The target is the heme-degrading monooxygenase HmoA from Actinomycetes.

Target sequence: MILEVALIDIRPGEEEAFAAAYRKAHPIVRGTPGFRSIRMTRGVESPSRFVLLVEWDSVEAHLENFRASERFNEWRGLIGQYFAGPPLVEHFTDVPTDA

Starting nanobody, numbered sequentially along the chain: EVQVVESGGGLVQPGGSLRLSCAASGFSLTNILNAMAWYRQAPGNQHERVAIIFGSGRTKYPDSVKGRFTISRDNAKNTGYLQMNSLKSEDTAVYYCARGRFDLRSDENYLYWGQGTQVTVSS

Structure prediction before any mutation:
């Protein structure tokens, strides 16, 4: 299990258009082999800042099945116009709390 | 410095075989952010990816070459290979090795091409 975290800054005033575009675009990500879950969140202190959270079976699933595919081009085509700058994307694993 | 250098191209008859090599330097073929791919371009056509091997070792091929082409690598030599069997005249093209890198801040999936090696399949 791998968590993709994408920090996305949206041009001020375009947040609602971006959210609408995301609602149309998120099924593209969901259809990807190795996808587990997706959640888009919006900043409370900074309402033009969004954090996308995607769970994958592995980093390879994200990169090989989504990023290297036509699905990524479709996704970018729907949402990329709203970005104020390039997203920061990193992958994380859980810090265990139980043995 | 990142480099890929192709070799092994040539003239071969239909039904024949060739093995292309791609010597890589400046990056690891096993790094999860890297991939090695072979592309080809015939005159008047766009580049076509004919094989890719990911850092994981997983491979993919388009239907046009599946079952005839095999990508592999020797991690100790940091070298990739494309074995091409049952060659057809439509396989005639310049073949390029490419290092792919997943840039998570852009839409670019590879940054470095080799010079290309000519493969000609003719009777």
């Amino acid at each position: 299990m791998i968590l993709e975290v994408a920090l996305i800054d949206i041009r001020p005033g375009e947040e609602e258009a971006f959210a609408a575009a995301y609602r149309k675009a998120h099924p593209i990500v969901r259809g990807t082999p190795g996808f587990r879950s997706i959640r888009m969140t919006r900043g409370v202190e900074s309402p033009s800042r969004f954090v996308l959270l995607v769970e994958w079976d592995s980093v390879e699933a994200h990169l090989e099945n989504f990023r290297a595919s036509e699905r990524f081009n479709e996704w970018r085509g729907l949402i990329g116009q709203y970005f104020a700058g390039p997203p920061l994307v990193e992958h994380f694993t859980d810090v265990p709390t139980d043995a | 410095e990142v480099q890929v250098v192709e070799s092994g191209g040539g003239l071969v008859q239909p039904g024949g075989s060739l093995r292309l090599s791609c010597a890589a330097s400046g990056f690891s073929l096993t790094n999860i952010l890297n991939a090695m791919a072979w592309y080809r371009q015939a005159p008047g056509n766009q580049h076509e990816r004919v094989a890719i091997i990911f850092g994981s070792g997983r491979t993919k091929y388009p239907d046009s070459v599946k079952g005839r082409f095999t990508i592999s690598r020797d991690n100790a030599k940091n070298t990739g290979y494309l074995q091409m069997n049952s060659l057809k005249s439509e396989d005639t093209a310049v073949y390029y090795c490419a290092r792919g890198r997943f840039d998570l801040r852009s839409d670019e999936n590879y940054l470095y091409w080799g010079q290309g090696t000519q493969v000609t399949v003719s009777s």

Every structure and outcome here is computed rather than measured, with each effect resting on a prediction of how good the interface is.

## Round 1: Leu104 and Asp107

In the binder's CDR3 loop, Leu104 rests against target Val89, and Asp107 forms a salt bridge with target Arg76. Is the effect on affinity of swapping leucine 104 to serine and aspartate 107 to serine positive, negative or null?

Prediction: Null, so the starting design remains the current lead. Both serines only graze the target, while binder Arg58 gains packing against target Glu64. Neither original side chain seems essential here.

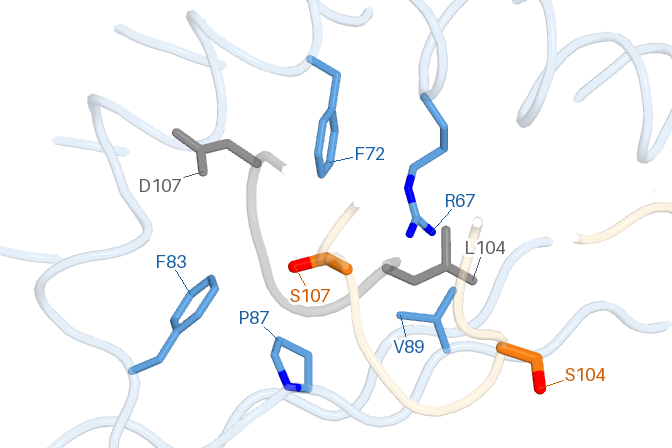
Leucine 104 and aspartate 107 to serine near target Phe72, Phe83 and Val89, with the old binder laid onto the new pose (old side chains gray, new orange, target blue). Only one of the repeated predictions is pictured each time, with dashes for its possible hydrogen bonds; only those that persist from model to model count as bonds in the text.

## Round 2: Asn109

Binder Asn109 hydrogen-bonds to both the backbone and side chain of target Arg67. Is binding weaker or stronger with asparagine 109 to isoleucine?

Prediction: Weaker, and the swap is dropped. No reliable pose emerges, plausibly because isoleucine's side chain can make neither bond.

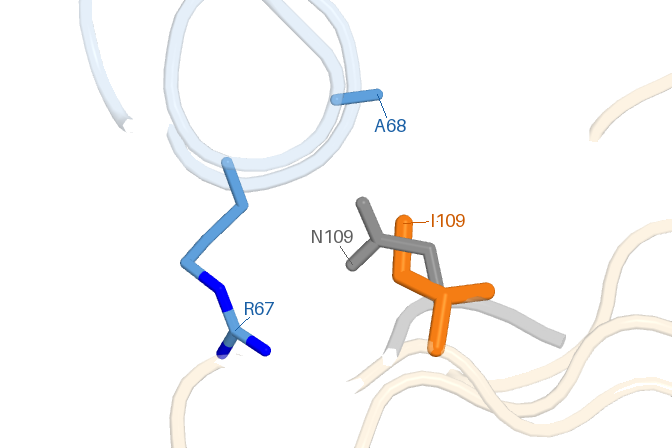
Asparagine 109 to isoleucine, beside target Arg67 and Ala68.

## Round 3: Ile32 and Asp103

Ile32 in CDR1 touches target Val59 and Glu60, while the backbone of binder Asp103 hydrogen-bonds to target Arg67. Isoleucine 32 to tyrosine plus aspartate 103 to proline: keep or toss?

Prediction: Toss; modelled binding worsens. The binder's placement becomes uncertain. Tyrosine may crowd its neighbors or proline may distort the loop, but their effects can't be separated.

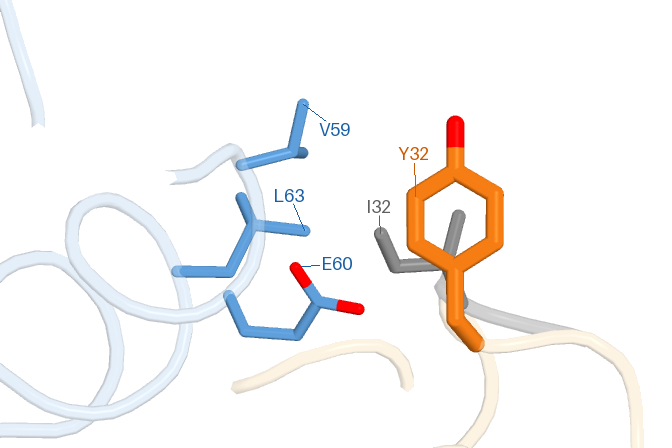
Isoleucine 32 to tyrosine, overlaid on the earlier pose near target Val59, Glu60 and Leu63.

## Round 4: Phe102

Binder Phe102 nestles against target Leu63, Arg67 and Ala68. Does the nanobody bind better with phenylalanine 102 to tyrosine?

Prediction: No, worse, so phenylalanine stays. There is no dependable pose to inspect, but the added hydroxyl may suit this largely nonpolar patch poorly.

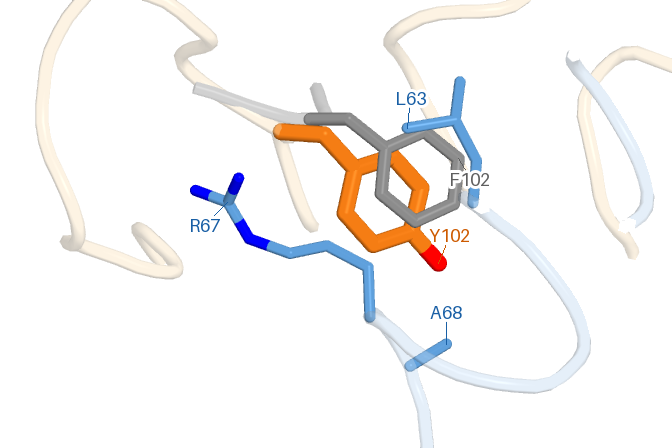
Phenylalanine 102 to tyrosine, with target Leu63, Arg67 and Ala68.

## Round 5: Ser56

Ser56 in CDR2 hydrogen-bonds to target Glu64. Could swapping serine 56 to glycine weaken the interaction?

Prediction: Yes, it likely does, and serine is retained. The variant finds no convincing pose. Glycine removes the bonding hydroxyl and may also loosen the loop.

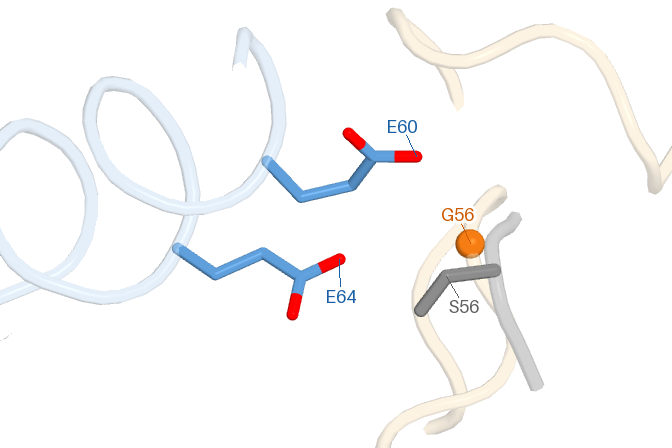
Serine 56 to glycine, near target Glu60 and Glu64.

## Round 6: Leu104 and Ser106

Binder Leu104 touches target Val89, and the backbone of binder Ser106 hydrogen-bonds to target Arg67. If we swap leucine 104 to tyrosine and serine 106 to aspartate, does binding go down?

Prediction: Yes, it is expected to drop, and both swaps are discarded. The new contacts are uncertain, and either the added bulk or the added charge could be responsible.

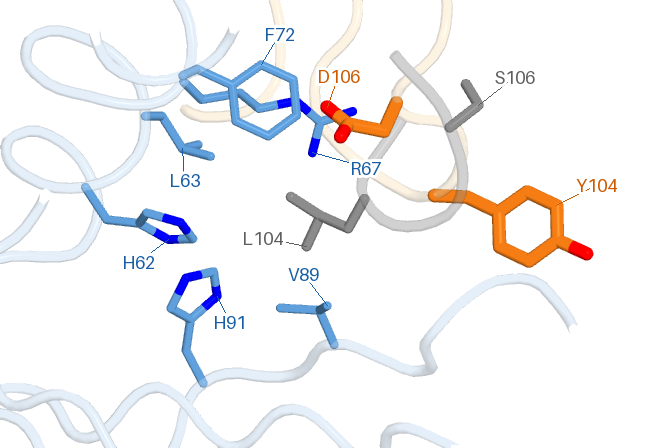
Leucine 104 to tyrosine and serine 106 to aspartate, overlaid on the earlier pose near target Arg67, Val89 and His91.

## Round 7: Ile32 and Glu108

Binder Ile32 lies against target Val59 and Glu60, while Glu108 in CDR3 only brushes target Arg67. Is the effect on affinity of isoleucine 32 to arginine plus glutamate 108 to arginine positive, negative or null?

Prediction: Positive, and this becomes the current lead. Arg32 keeps the Val59 contact and adds a salt bridge to Glu60, while Arg108 hydrogen-bonds to Arg67 through its backbone. Either new interaction could contribute.

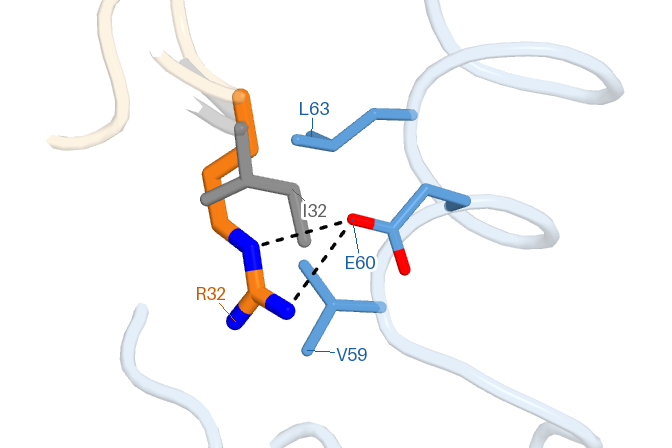
Isoleucine 32 to arginine, with target Val59, Glu60 and Leu63.

## Round 8: Phe54

Phe54 in CDR2 covers target Glu64 and Ala68. Weaker or stronger: binding with phenylalanine 54 to proline?

Prediction: Much weaker, so the current lead stands. The binder can't be placed with confidence. Proline removes a broad packing surface and may bend the loop that carries binder Ser56 and Arg58.

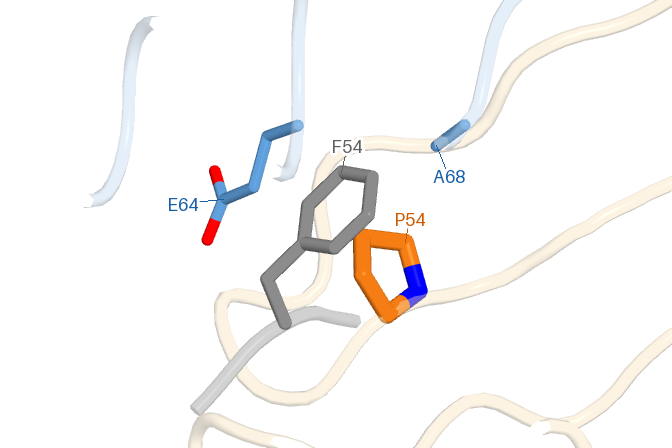
Phenylalanine 54 to proline, beside target Glu64 and Ala68.

## Round 9: Phe102

Binder Phe102 still sits against target Leu63, Arg67 and Ala68. Phenylalanine 102 to methionine: keep or toss?

Prediction: Either, as modelled binding is about the same; the current lead keeps phenylalanine. Methionine reaches the same residues, and binder Arg32 picks up target Leu63. Hydrophobic bulk seems to matter more than an aromatic ring.

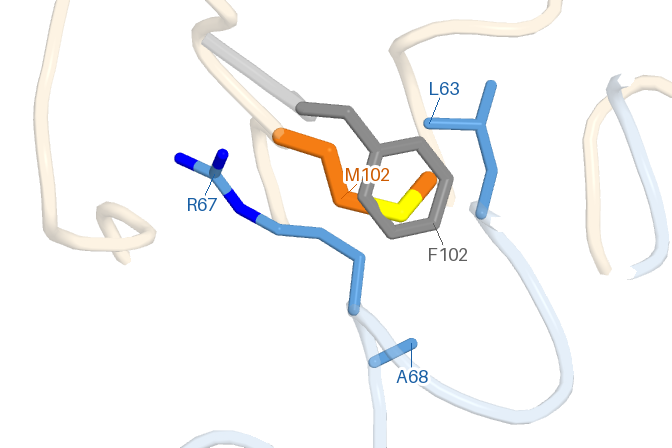
Phenylalanine 102 to methionine, with target Leu63, Arg67 and Ala68.

## Round 10: Arg101

Arg101 in CDR3 makes no consistent contact with the target. Does the nanobody bind better with arginine 101 to phenylalanine?

Prediction: Yes, better, and the swap joins the current lead. Phe101 has no lasting target contact either, so the contacts don't explain the gain.

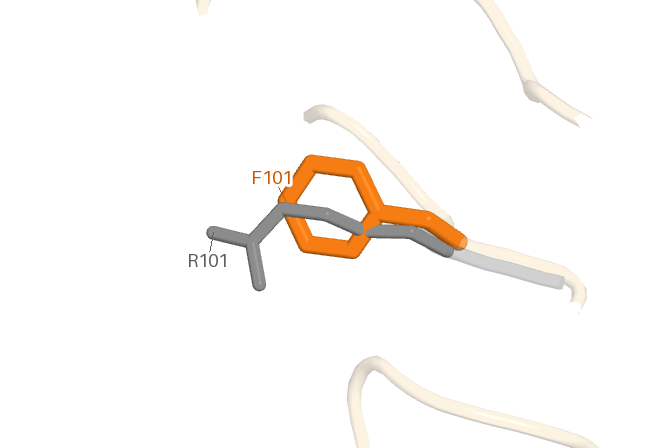
Arginine 101 to phenylalanine, with no target residue close enough to draw.

## Round 11: Phe54 and Arg105

Binder Phe54 leans on target Glu64 and Ala68, while Arg105 in CDR3 skims target Pro86 and Pro87. Could phenylalanine 54 to methionine plus arginine 105 to tyrosine weaken the interaction?

Prediction: Yes, likely by a lot, and neither is kept. No trustworthy pose results. Alongside round 8, this suggests that the Phe54 ring matters, though Tyr105 may share the blame.

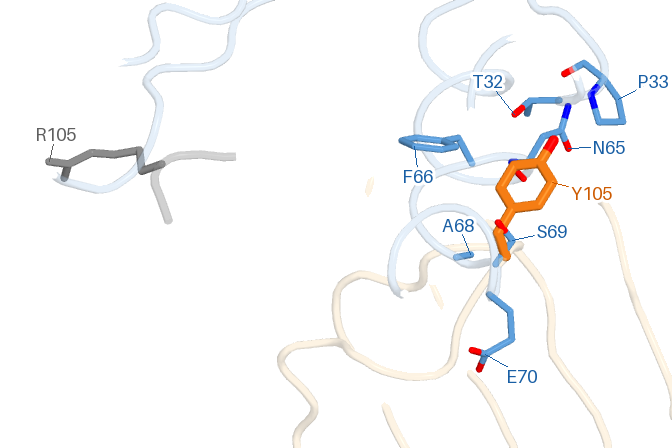
Arginine 105 to tyrosine, overlaid on the earlier pose, with target residues including Asn65, Phe66 and Ala68.

## Round 12: Gly100

Gly100 in CDR3 has no regular partner on the target. If we swap glycine 100 to phenylalanine, does binding go down?

Prediction: No, it is expected to rise, and the swap is carried forward. Phe100 settles against target Ala68, whose backbone gains a hydrogen bond from Arg49 in the binder's framework. The benefit could come from these contacts or from a less flexible loop.

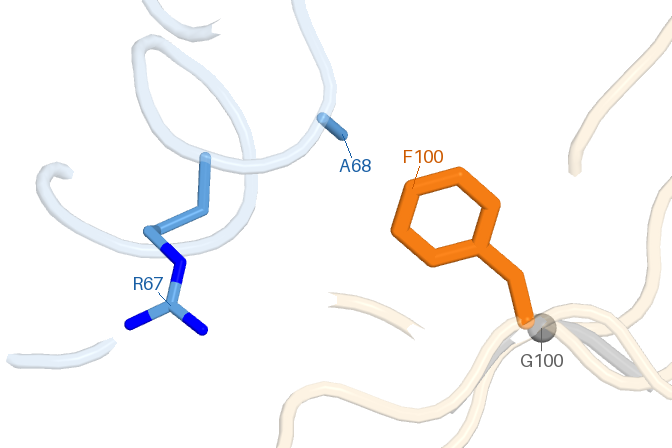
Glycine 100 to phenylalanine, near target Arg67 and Ala68.

## Round 13: Arg32

Binder Arg32 touches target Val59 and pairs with target Glu60. Is the effect on affinity of reverting arginine 32 to isoleucine positive, negative or null?

Prediction: Negative, so arginine stays. Isoleucine holds on to Val59 but loses the salt bridge. Because binder Arg108 is unchanged, this isolates a contribution from Arg32, probably through charge pairing.

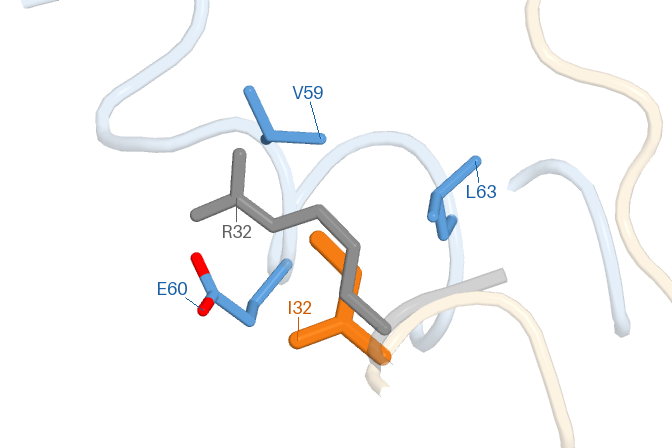
Arginine 32 to isoleucine, with target Val59, Glu60 and Leu63.

## Round 14: Arg58

Arg58 in CDR2 forms a salt bridge with target Glu64 and a hydrogen bond with target Asn65. Is binding weaker or stronger with arginine 58 to glutamate?

Prediction: Much weaker, and the swap is rejected. Glu58 hardly reaches Glu64, probably because like charges repel. Binder Arg49 and Asp103 also lose their hydrogen bonds to the target. New contacts from binder Asp107 to target Arg67 and binder Asn109 to target Phe72 apparently can't compensate.

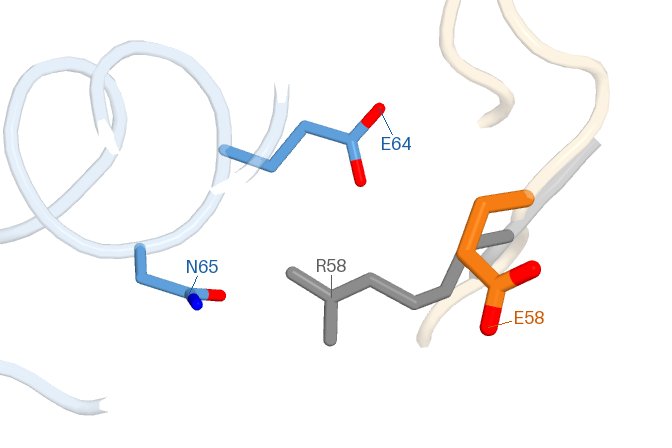
Arginine 58 to glutamate, beside target Glu64 and Asn65.

## Round 15: Phe100

Binder Phe100 rests on target Ala68. Phenylalanine 100 to glutamate: keep or toss?

Prediction: Either; computed binding holds steady, and the current lead keeps phenylalanine. Glu100 only grazes Ala68, and binder Asp107 loses its salt bridge to target Arg76. The gain in round 12 may therefore owe more to replacing a flexible glycine than to adding a ring.

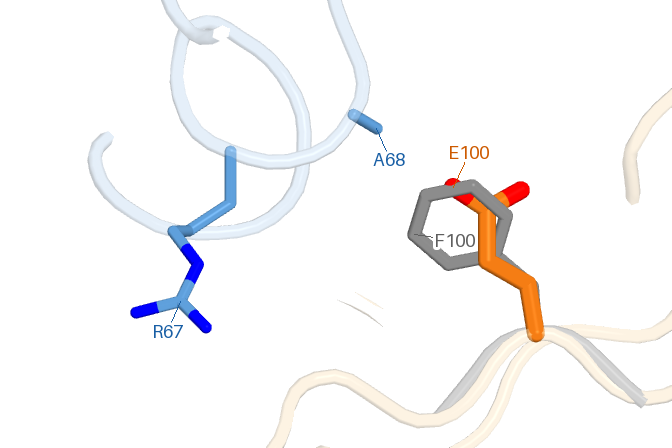
Phenylalanine 100 to glutamate, near target Arg67 and Ala68.

## Round 16: Phe102

Binder Phe102 occupies the patch formed by target Leu63, Arg67 and Ala68. Does the nanobody bind better with phenylalanine 102 to glutamine?

Prediction: No, worse, so the current lead is unchanged. Glutamine touches Leu63 and Arg67 and hydrogen-bonds to the Leu63 backbone, but gives up Ala68. Binder Leu104 shifts from target His91 to Arg67, which also gains a backbone hydrogen bond from binder Ser106. Extra polar bonds seem a poor substitute for hydrophobic packing here.

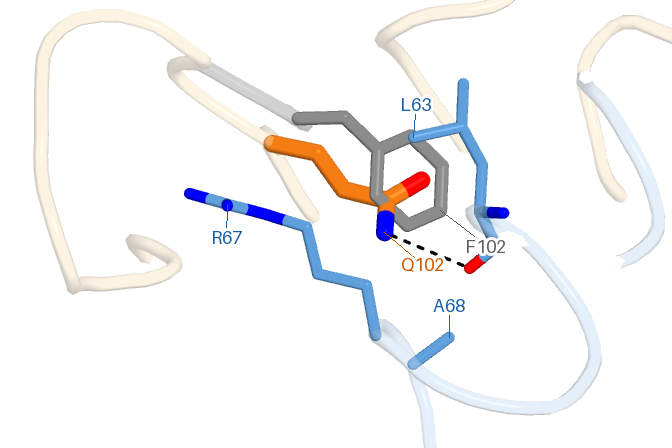
Phenylalanine 102 to glutamine, with target Leu63, Arg67 and Ala68.

## Round 17: Ser56

Binder Ser56 still hydrogen-bonds to target Glu64. Could serine 56 to tyrosine weaken the interaction?

Prediction: Yes, it likely does, and serine stays. Tyrosine lies against target Glu60 instead, and binder Leu104 loses a backbone hydrogen bond with target Val89. Together with the glycine result, this suggests that the position needs a hydroxyl on a short side chain.

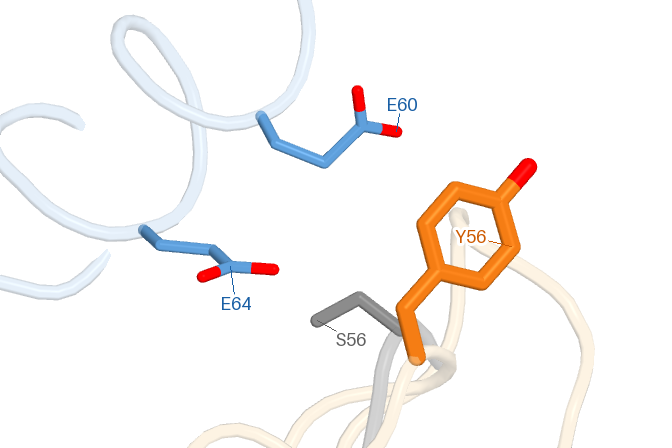
Serine 56 to tyrosine, near target Glu60 and Glu64.

## What this target wants

The best design is the lead from round 12, carrying isoleucine 32 to arginine, glycine 100 to phenylalanine, arginine 101 to phenylalanine and glutamate 108 to arginine. It is predicted to bind far better than the start, with moderate confidence in the modelled interface.

Final sequence: EVQVVESGGGLVQPGGSLRLSCAASGFSLTNRLNAMAWYRQAPGNQHERVAIIFGSGRTKYPDSVKGRFTISRDNAKNTGYLQMNSLKSEDTAVYYCARFFFDLRSDRNYLYWGQGTQVTVSS

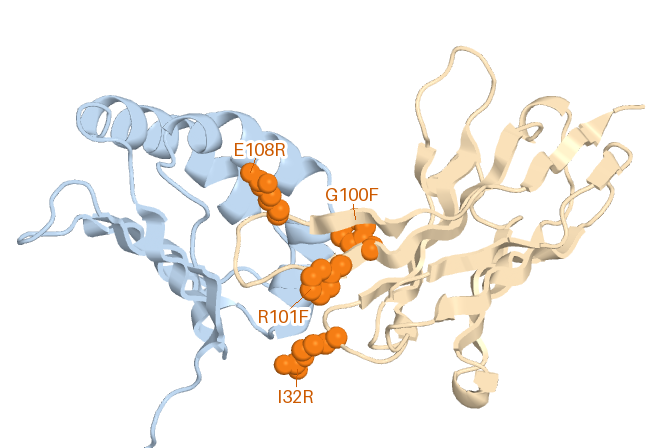
The final complex, with the target pale blue, the binder pale orange and side chains that differ from the start as orange spheres.

The predictions favor a binder that complements the target's helical surface from Val59 to Ala68. Target Glu60 and Glu64 are best met by positive charges at binder positions 32 and 58, plus a small hydrogen-bond donor at 56. For packing, the predictions favor keeping binder Phe54 and a hydrophobic phenylalanine or methionine at 102. Target Arg67 is held by the polar side chain of binder Asn109 and by the binder backbone at 103 and 108.

Elsewhere in CDR3, phenylalanine or glutamate serves at 100, where glycine does less well, and phenylalanine beats arginine at 101 for reasons that remain unclear. The salt bridge from binder Asp107 looks dispensable.

The single swaps with the largest predicted costs are glutamate at 58 and proline at 54. The predictions also discourage polar groups at 102, glycine or a bulky ring at 56, and a nonpolar side chain at 109.